Scientist: The target is a bacterial pyrimidine/purine nucleoside phosphorylase, and the site spans several strands and their adjoining loops. The binder is an antibody Fv, numbered sequentially along each chain.

Target: MSDKFDNVSVGKKANVFFDGKCVSHSVFFPDGSRKTVGVILPGSQLTFNVGAPELMEITSGTCDVKIAGEAAFKTYTAGTSFKVAENGSFDIHAKDEVNYVCSFG

Starting Fv: VH: EVKLQQSGAELVKPGASVKLSCTASGFTFTDSYMHWVKQRPGQGLEWIGRIYPGSGSTKYDPKFQGKATITVDMYSNIAYLRLTSLTSEDTAVYYCGRSVGFGPIYLWGAGTTVTVSS VL: DIELTQSPSSVPVTLGESVSISCRSSTSLLEDDNYSPLYWFLQRPGQSPQLLIYYATLRFSGVSDRFSGSGSGTDFTLRISRVEAGDFGVYYCLQGKYYPYTFGSGTKLEIK

Co-folded model of the target and the binder:
């Protein structure tokens, strides 16, 4: 598993959510697809609503996540991931600095 | 070579059905969104719908609900478009296309002409 | 359904000139990352569409730098510098934010 992406374009302007509690950059691949690479600040408790299906890969830190329709929060750490269905939502509670890669589709 | 190869032209009678094929090669089929697009003679492009082969999930423009059915054969890497109850309004070129990760349709087949004539 | 209105419907152009083509969306296509999933295609006579611009402003791999896209949200422009013979055909915008995906009505670029 590489800790970097090669041969990509990066959006220079950061995406800033929840008053700066979540910050990401968009990354564009040669096939025209997009991912985001971001950080959620420690102690954040955020709710995300998604359009396209998402894969959230945790690259560092620890968080608790509850996906809408599931019974309980589950803990995610580096090297773990979760999927969110089209038009779904999830709550994420960051215990420390949580770094992630978000893929769509 | 990365490509989408579409089946040959179809001449069909009103009321019949037709099944068009789009064979994918040179990329991972299950990571794809496979789209179908209609273009009537001398007119613009109309998005029909798409399928995600990994799950079989489909989305259609409501105008094509009941008219069009999109399916896949995952072992042969083929996307299909089935059109039913054909009328002269269905005479068109039908394109298949590929996108990844909700990106643009960056790869297109050459199109299949369907002619509905009595 | 999201309506994409292209203007003009056709434009005669002399080789070597520059031209701009407009696409207007009935609702904002802006996403949370400040990109708009608005795509531009060229369809040359007798050919399938070819992707030129994605996310409104990004030039697809292999596309000449004579093509540039601008705009976000609702108003988008495709600019073609130093028009060449291979640029004639019909240009379409496509939005990929809301199902059903929708194409603009097309702008025909023709030799003057």
């Amino acid at each position: 598993m590489s800790d970097k992406f090669d041969n990509v374009s990066v959006g220079k302007k950061a995406n800033v959510f929840f008053d700066g509690k979540c910050v990401s950059h968009s990354v564009f691949f040669p096939d025209g697809s997009r991912k985001t690479v971001g950080v959620i600040l420690p102690g954040s408790q955020l709710t995300f609503n998604v359009g396209a299906p998402e894969l959230m890969e945790i690259t560092s830190g620890t968080c608790d996540v509850k996906i809408a329709g599931e019974a309980a929060f589950k803990t995610y750490t580096a090297g773990t991931s979760f999927k969110v269905a089209e038009n779904g939502s999830f709550d994420i509670h960051a215990k420390d600095e949580v770094n992630y890669v978000c893929s769509f589709g | 070579e990365v490509k989408l190869q579409q089946s040959g032209a179809e001449l069909v009678k009103p009321g019949a059905s037709v099944k068009l094929s789009c064979t994918a090669s040179g990329f991972t089929f299950t990571d794809s969104y496979m789209h179908w697009v209609k273009q009537r003679p001398g007119q613009g492009l109309e998005w029909i719908g798409r399928i995600y082969p990994g799950s079989g999930s489909t989305k259609y423009d409501p105008k094509f609900q009941g008219k069009a059915t999109i399916t896949v054969d995952m072992y042969s890497n083929i996307a299909y478009l089935r059109l039913t109850s054909l009328t002269s309004e269905d005479t068109a070129v039908y394109y298949c296309g590929r996108s990844v990760g909700f990106g643009p349709i960056y790869l297109w087949g050459a199109g299949t002409t369907v002619t509905v004539s009595s | 359904d999201i309506e994409l209105t292209q203007s003009p419907s056709s434009v005669p152009v002399t080789l070597g000139e520059s031209v701009s083509i407009s696409c207007r969306s009935s609702t904002s296509l802006l996403e949370d990352d400040n990109y708009s999933p608005l795509y531009w295609f060229l369809q040359r006579p007798g050919q399938s569409p070819q992707l030129l611009i994605y996310y409104a402003t990004l030039r697809f791999s292999g596309v000449s730098d004579r093509f540039s896209g601008s705009g976000s949200g609702t108003d988008f422009t495709l600019r073609i510098s130093r028009v060449e013979a291979g640029d004639f055909g019909v240009y379409y915008c496509l939005q990929g934010k809301y199902y059903p995906y929708t194409f603009g009505s097309g702008t025909k670029l023709e030799i003057k």

Colleague: Every structure and outcome here is computed rather than measured. Each variant is compared with the parent, the leading design at that point.

Scientist: What does light-chain E31R do?

Colleague: It is predicted to destabilize the complex greatly. In CDR-L1, Glu31 forms a salt bridge with target Arg34. An arginine would plausibly repel that partner, though the variant cannot be placed reliably.

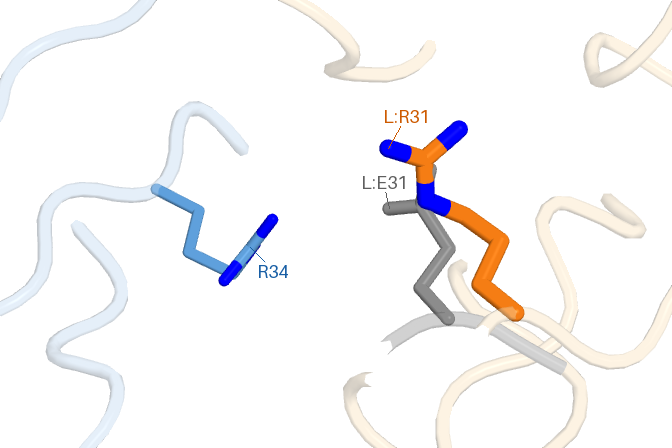
Light-chain E31R beside target Arg34, with the old side chain gray, the new one orange and the target blue. In every panel, a dashed line is a polar contact in that particular model; some don't hold up in repeat predictions, and the text doesn't count them.

Scientist: And heavy-chain K59H with light-chain E31Q?

Colleague: Predicted affinity is essentially unchanged. In CDR-H2, Lys59's salt bridge to target Glu86 becomes a histidine hydrogen bond, while light-chain Gln31 only grazes target Arg34. Neither salt bridge seems essential.

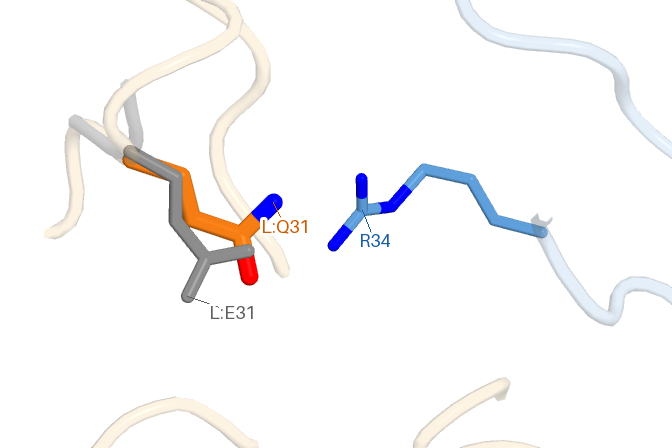
Light-chain E31Q beside target Arg34.

Scientist: What about light-chain Y54F?

Colleague: It comes out ahead in the prediction and becomes the parent. This framework ring keeps its contact with target Gly32 and adds Phe28. Shedding the hydroxyl may suit that nonpolar patch.

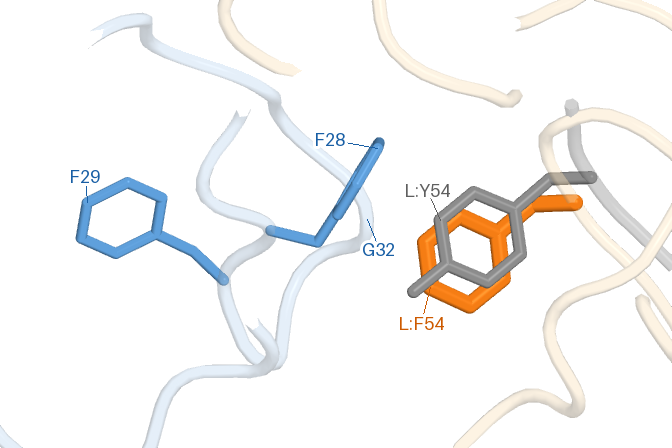
Light-chain Y54F with target Phe28, Phe29 and Gly32.

Scientist: And light-chain L58F?

Colleague: Predicted affinity decreases. Leu58 in CDR-L2 rests against target Phe28. Phenylalanine keeps that contact and reaches target Ser9, so the contacts leave the decline unexplained.

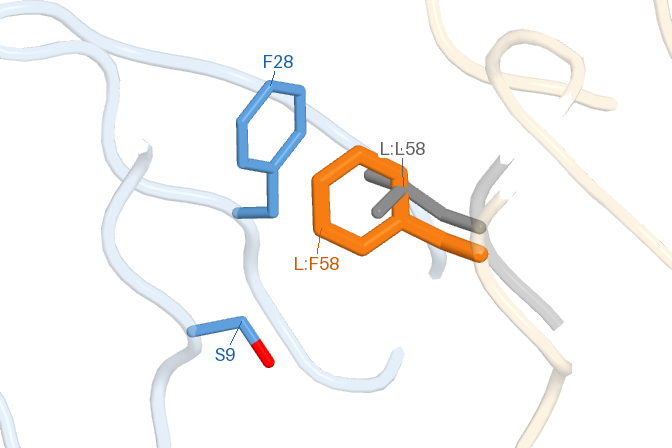
Light-chain L58F with target Ser9 and Phe28.

Scientist: How do heavy-chain G101K and P104Y fare with light-chain D33W?

Colleague: They are far inferior by the score, with no dependable pose. In the parent's CDR-H3, Gly101 skims the target and Pro104 meets target Gly32, while Asp33 in CDR-L1 bonds to target Ser26 and Arg34. The bulkier replacements may crowd the interface, but none can be singled out.

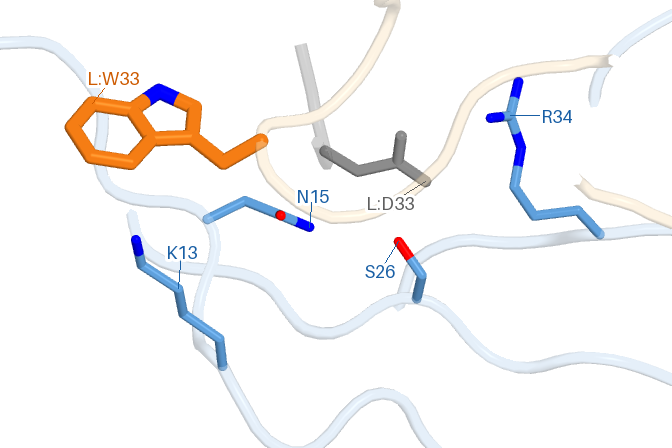
Light-chain D33W laid onto the parent's pose, near target Ser26 and Arg34.

Scientist: What about heavy-chain Y33T and F102G with light-chain Y35I?

Colleague: Predicted affinity increases greatly, making this the parent. Heavy-chain Thr33 in CDR-H1 gives up target Gly105, and Gly102 in CDR-H3 gives up target Ala52, Pro53 and Gly105. In CDR-L1, Ile35 keeps target Phe28 and trades Ser26 for Arg34.

Elsewhere, heavy-chain Tyr52 gains target Pro53, heavy-chain Ser57 hydrogen-bonds to target Glu86, and heavy-chain Gly101 forms a backbone hydrogen bond with target Arg34. Some contacts go, including heavy-chain Lys59's salt bridge. Removing the rings may let the loops settle differently, but the credit belongs to the set.

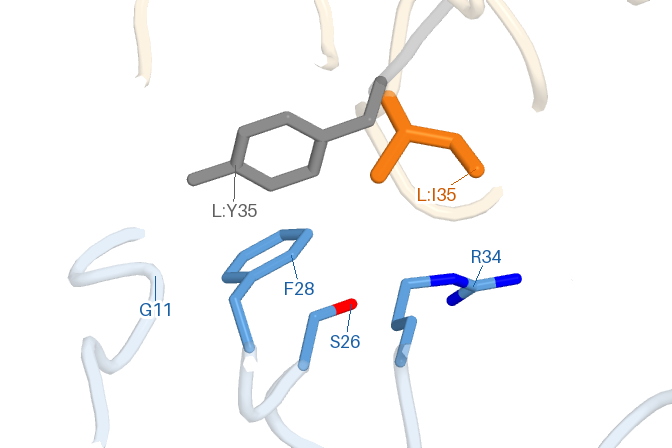
Light-chain Y35I with target Ser26, Phe28 and Arg34.

Scientist: And heavy-chain Y52H with light-chain D33Y?

Colleague: That pair comes out far behind in the prediction. Tyr52 in CDR-H2 lies against target Pro53, Glu86 and Gly105, and histidine holds none of them. Light-chain Tyr33 adds packing on target Phe17, Thr36 and Phe104 but sacrifices the Arg34 salt bridge. The bonds to target Glu86 and heavy-chain Gly101's backbone bond also vanish, apparently outweighing the new packing.

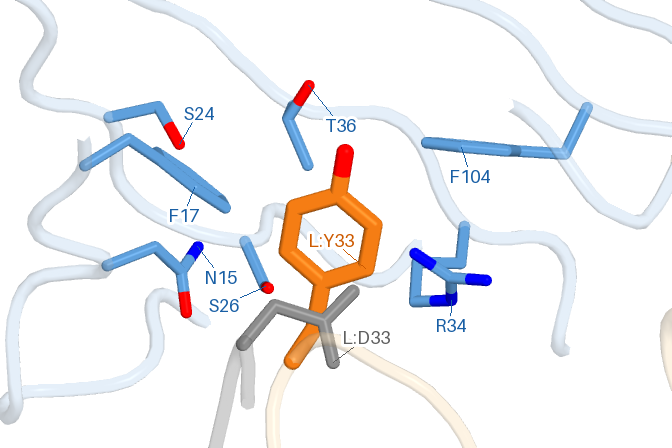
Light-chain D33Y with target Asn15, Phe17, Arg34, Thr36 and Phe104.

Scientist: What does heavy-chain P104H do?

Colleague: Predicted affinity decreases sharply. Proline sits against target Gly32. Histidine adds a hydrogen bond to that backbone and reaches target Ser33, but heavy-chain Gly101 loses its backbone bond. Proline's rigidity may hold CDR-H3 in register.

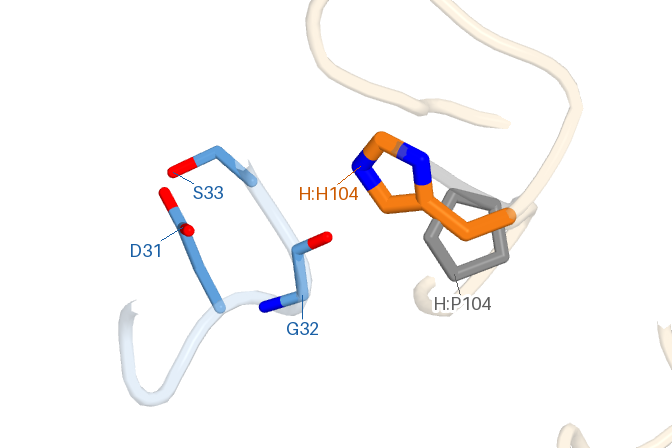
Heavy-chain P104H with target Asp31, Gly32 and Ser33.

Scientist: And heavy-chain G102S?

Colleague: It is predicted to destabilize the complex markedly. Glycine only brushes target Phe104, whereas serine bonds to it backbone to backbone. Meanwhile, heavy-chain Ser57 and Gly101 lose their hydrogen bonds, suggesting that even a small side chain shifts this loop.

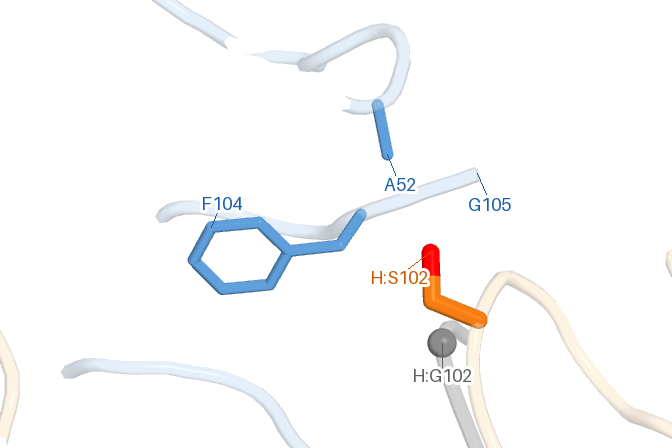
Heavy-chain G102S with target Ala52, Phe104 and Gly105.

Scientist: How about heavy-chain Y52H with light-chain F54L and F60R?

Colleague: By the score, it is far inferior. Heavy-chain His52 again disengages, light-chain Leu54 loses target Phe28, and Arg60 in CDR-L2 drops phenylalanine's contact with target Asp31 despite their opposite charges. The bonds to target Glu86 and the Arg34 backbone go too, so the cause may be shared.

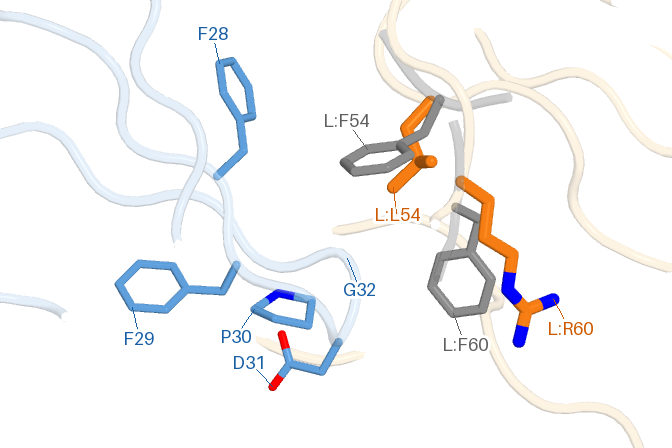
Light-chain F54L and F60R with target Phe28, Asp31 and Gly32.

Scientist: What if light-chain I35Y and F54Y restore the starting tyrosines?

Colleague: The variant comes out far behind in the prediction. Light-chain Tyr35 touches target Ser26 instead of Arg34, and neighboring Asn34 loses its hydrogen bond to target Asn15. Light-chain Tyr54 keeps phenylalanine's contacts. The earlier light-chain replacements therefore seem to matter, at least as a pair.

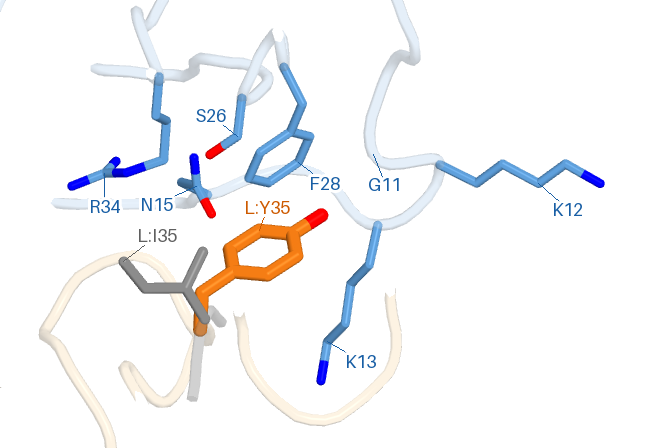
Light-chain I35Y with target Asn15, Ser26, Phe28 and Arg34.

Scientist: And light-chain F60H?

Colleague: Predicted affinity decreases. Phenylalanine lies against target Asp31, while histidine merely skims Pro30. The smaller, more polar ring probably covers this loop less well.

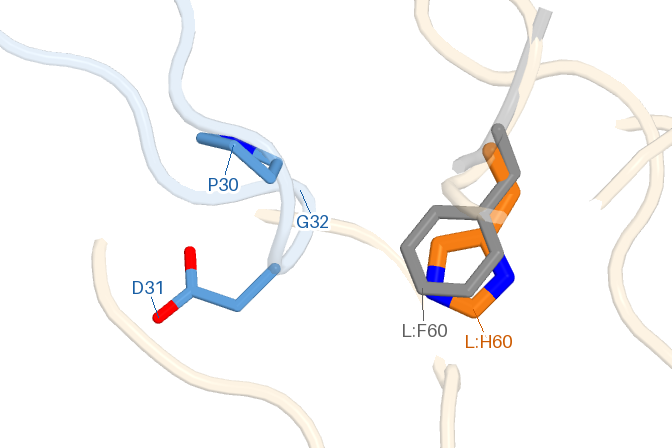
Light-chain F60H with target Pro30, Asp31 and Gly32.

Scientist: What about heavy-chain S57D and P104V with light-chain F54Y?

Colleague: Together they are predicted to destabilize the complex severely. Asp57 in CDR-H2 loses serine's bond to target Glu86, perhaps through charge repulsion. Heavy-chain Val104 hardly reaches target Gly32, and light-chain Tyr54 trades target Phe28 for a bond to the Phe29 backbone. CDR-H3's backbone pairing also moves from target Arg34 to Phe104.

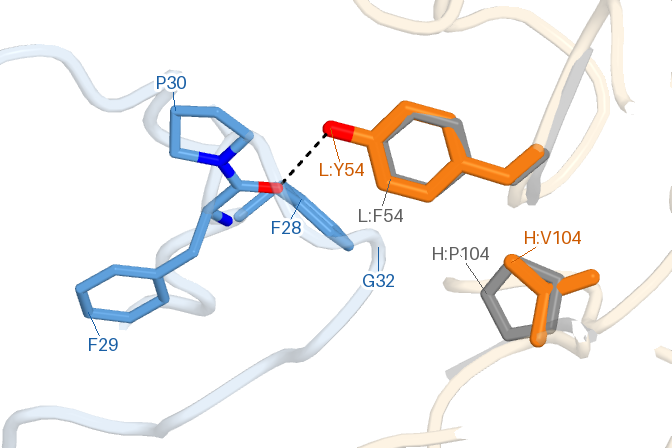
Light-chain F54Y and heavy-chain P104V with target Phe28, Phe29 and Gly32.

Scientist: How does heavy-chain Y52P fare?

Colleague: It is inferior by the score. Proline abandons target Pro53, Glu86 and Gly105, and heavy-chain Ser57 and Gly101 lose their bonds, although Lys59 on that chain regains its salt bridge. Tyrosine may brace this side of the interface.

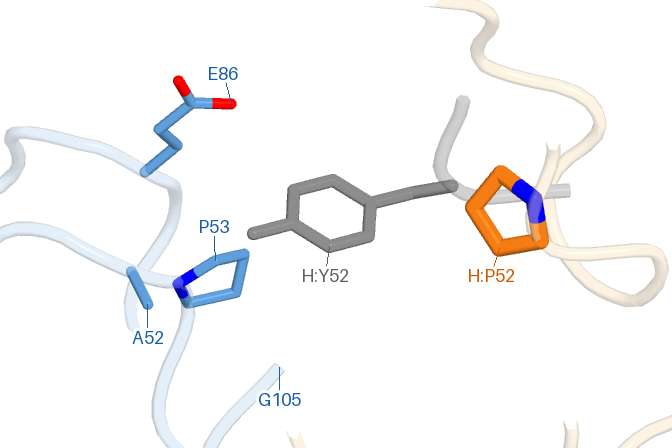
Heavy-chain Y52P with target Pro53, Glu86 and Gly105.

Scientist: And heavy-chain Y106M with light-chain S36N?

Colleague: The pair is predicted to stabilize the complex and becomes the parent. Either residue at CDR-H3 position 106 only grazes target Asp31, and CDR-L1 position 36 makes no lasting contact before or after. Light-chain Phe54 even loses target Phe28, so the contacts don't account for the gain.

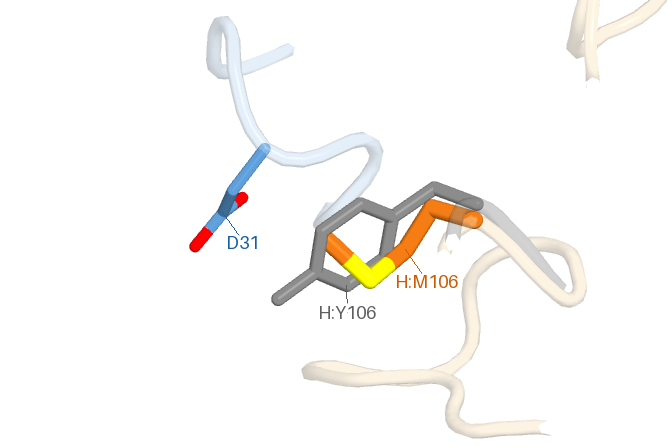
Heavy-chain Y106M beside target Asp31.

Scientist: What about heavy-chain V100W with light-chain I35Q and F54M?

Colleague: It comes out behind in the prediction. In CDR-H3, Trp100 bonds to target Asp31's backbone but loses valine's contact with Ser33. Light-chain Gln35 adds a bond to target Ser26, and light-chain Met54 keeps target Gly32. Packing lost by heavy-chain Tyr52 and Pro104 and light-chain Phe60 may outweigh the new hydrogen bonds.

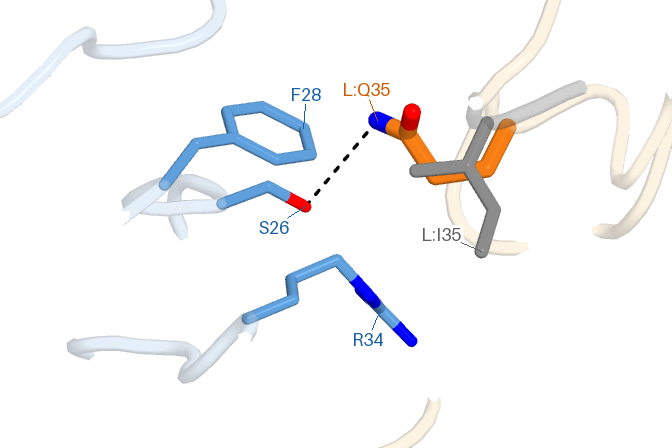
Light-chain I35Q with target Ser26, Phe28 and Arg34.

Scientist: And heavy-chain Y52F with light-chain N34H and Y55T?

Colleague: Predicted affinity decreases steeply. Lacking the hydroxyl, heavy-chain Phe52 loses target Glu86. His34 in CDR-L1 loses the bond to target Asn15, and the shorter Thr55 in CDR-L2 keeps target Phe28 but not Arg34. Any of these could contribute.

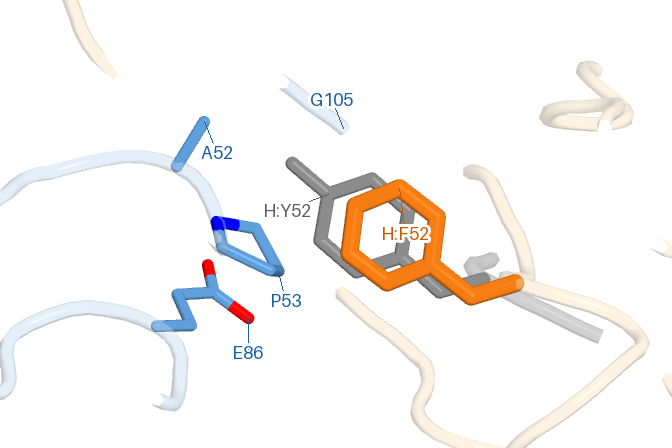
Heavy-chain Y52F with target Pro53, Glu86 and Gly105.

Scientist: What does heavy-chain G101K do alone?

Colleague: It is inferior by the score. The backbone bond to target Arg34 survives, but heavy-chain Tyr52 loses target Glu86, while light-chain Phe54 regains target Phe28. A long, positive side chain may fit poorly so near an arginine.

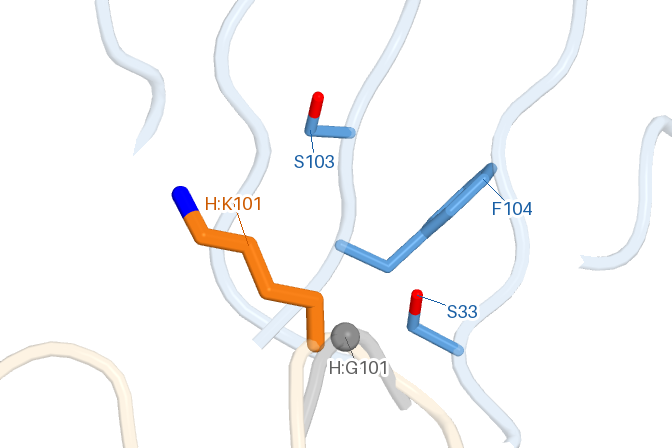
Heavy-chain G101K with target Ser33, Ser103 and Phe104.

Scientist: Which design leads overall?

Colleague: The one carrying heavy-chain Y33T, F102G and Y106M with light-chain Y35I, S36N and Y54F. It is far superior to the start by the score, and its interface is modelled confidently.

Final Fv: VH: EVKLQQSGAELVKPGASVKLSCTASGFTFTDSTMHWVKQRPGQGLEWIGRIYPGSGSTKYDPKFQGKATITVDMYSNIAYLRLTSLTSEDTAVYYCGRSVGGGPIMLWGAGTTVTVSS VL: DIELTQSPSSVPVTLGESVSISCRSSTSLLEDDNINPLYWFLQRPGQSPQLLIFYATLRFSGVSDRFSGSGSGTDFTLRISRVEAGDFGVYYCLQGKYYPYTFGSGTKLEIK

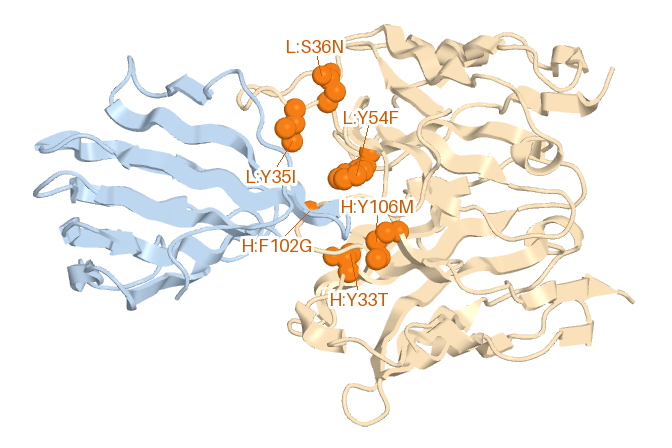
The final complex, with the target pale blue, the binder pale orange and side chains differing from the start as orange spheres.

Scientist: So what does this target want from a binder?

Colleague: The predictions favor surrounding target Arg34 with a salt bridge from light-chain Asp33, a backbone bond from heavy-chain Gly101, and packing from light-chain Ile35 and Tyr55. Those last two join light-chain Leu58 over target Phe28. Target Asp31 and Gly32 suit nonpolar partners, namely light-chain Phe54 and Phe60 and heavy-chain Val100 and Pro104. Target Glu86 suits positive or hydroxyl-bearing ones, here heavy-chain Arg50, Tyr52 and Ser57, while light-chain Asn34 offers target Asn15 a hydrogen bond.

They disfavor adding side chains at heavy-chain Gly101 or Gly102, replacing heavy-chain Tyr52 or Pro104, enlarging light-chain Leu58, and bringing positive charge near target Arg34. In these predictions, a new contact seldom pays when it displaces the backbone bond to that arginine.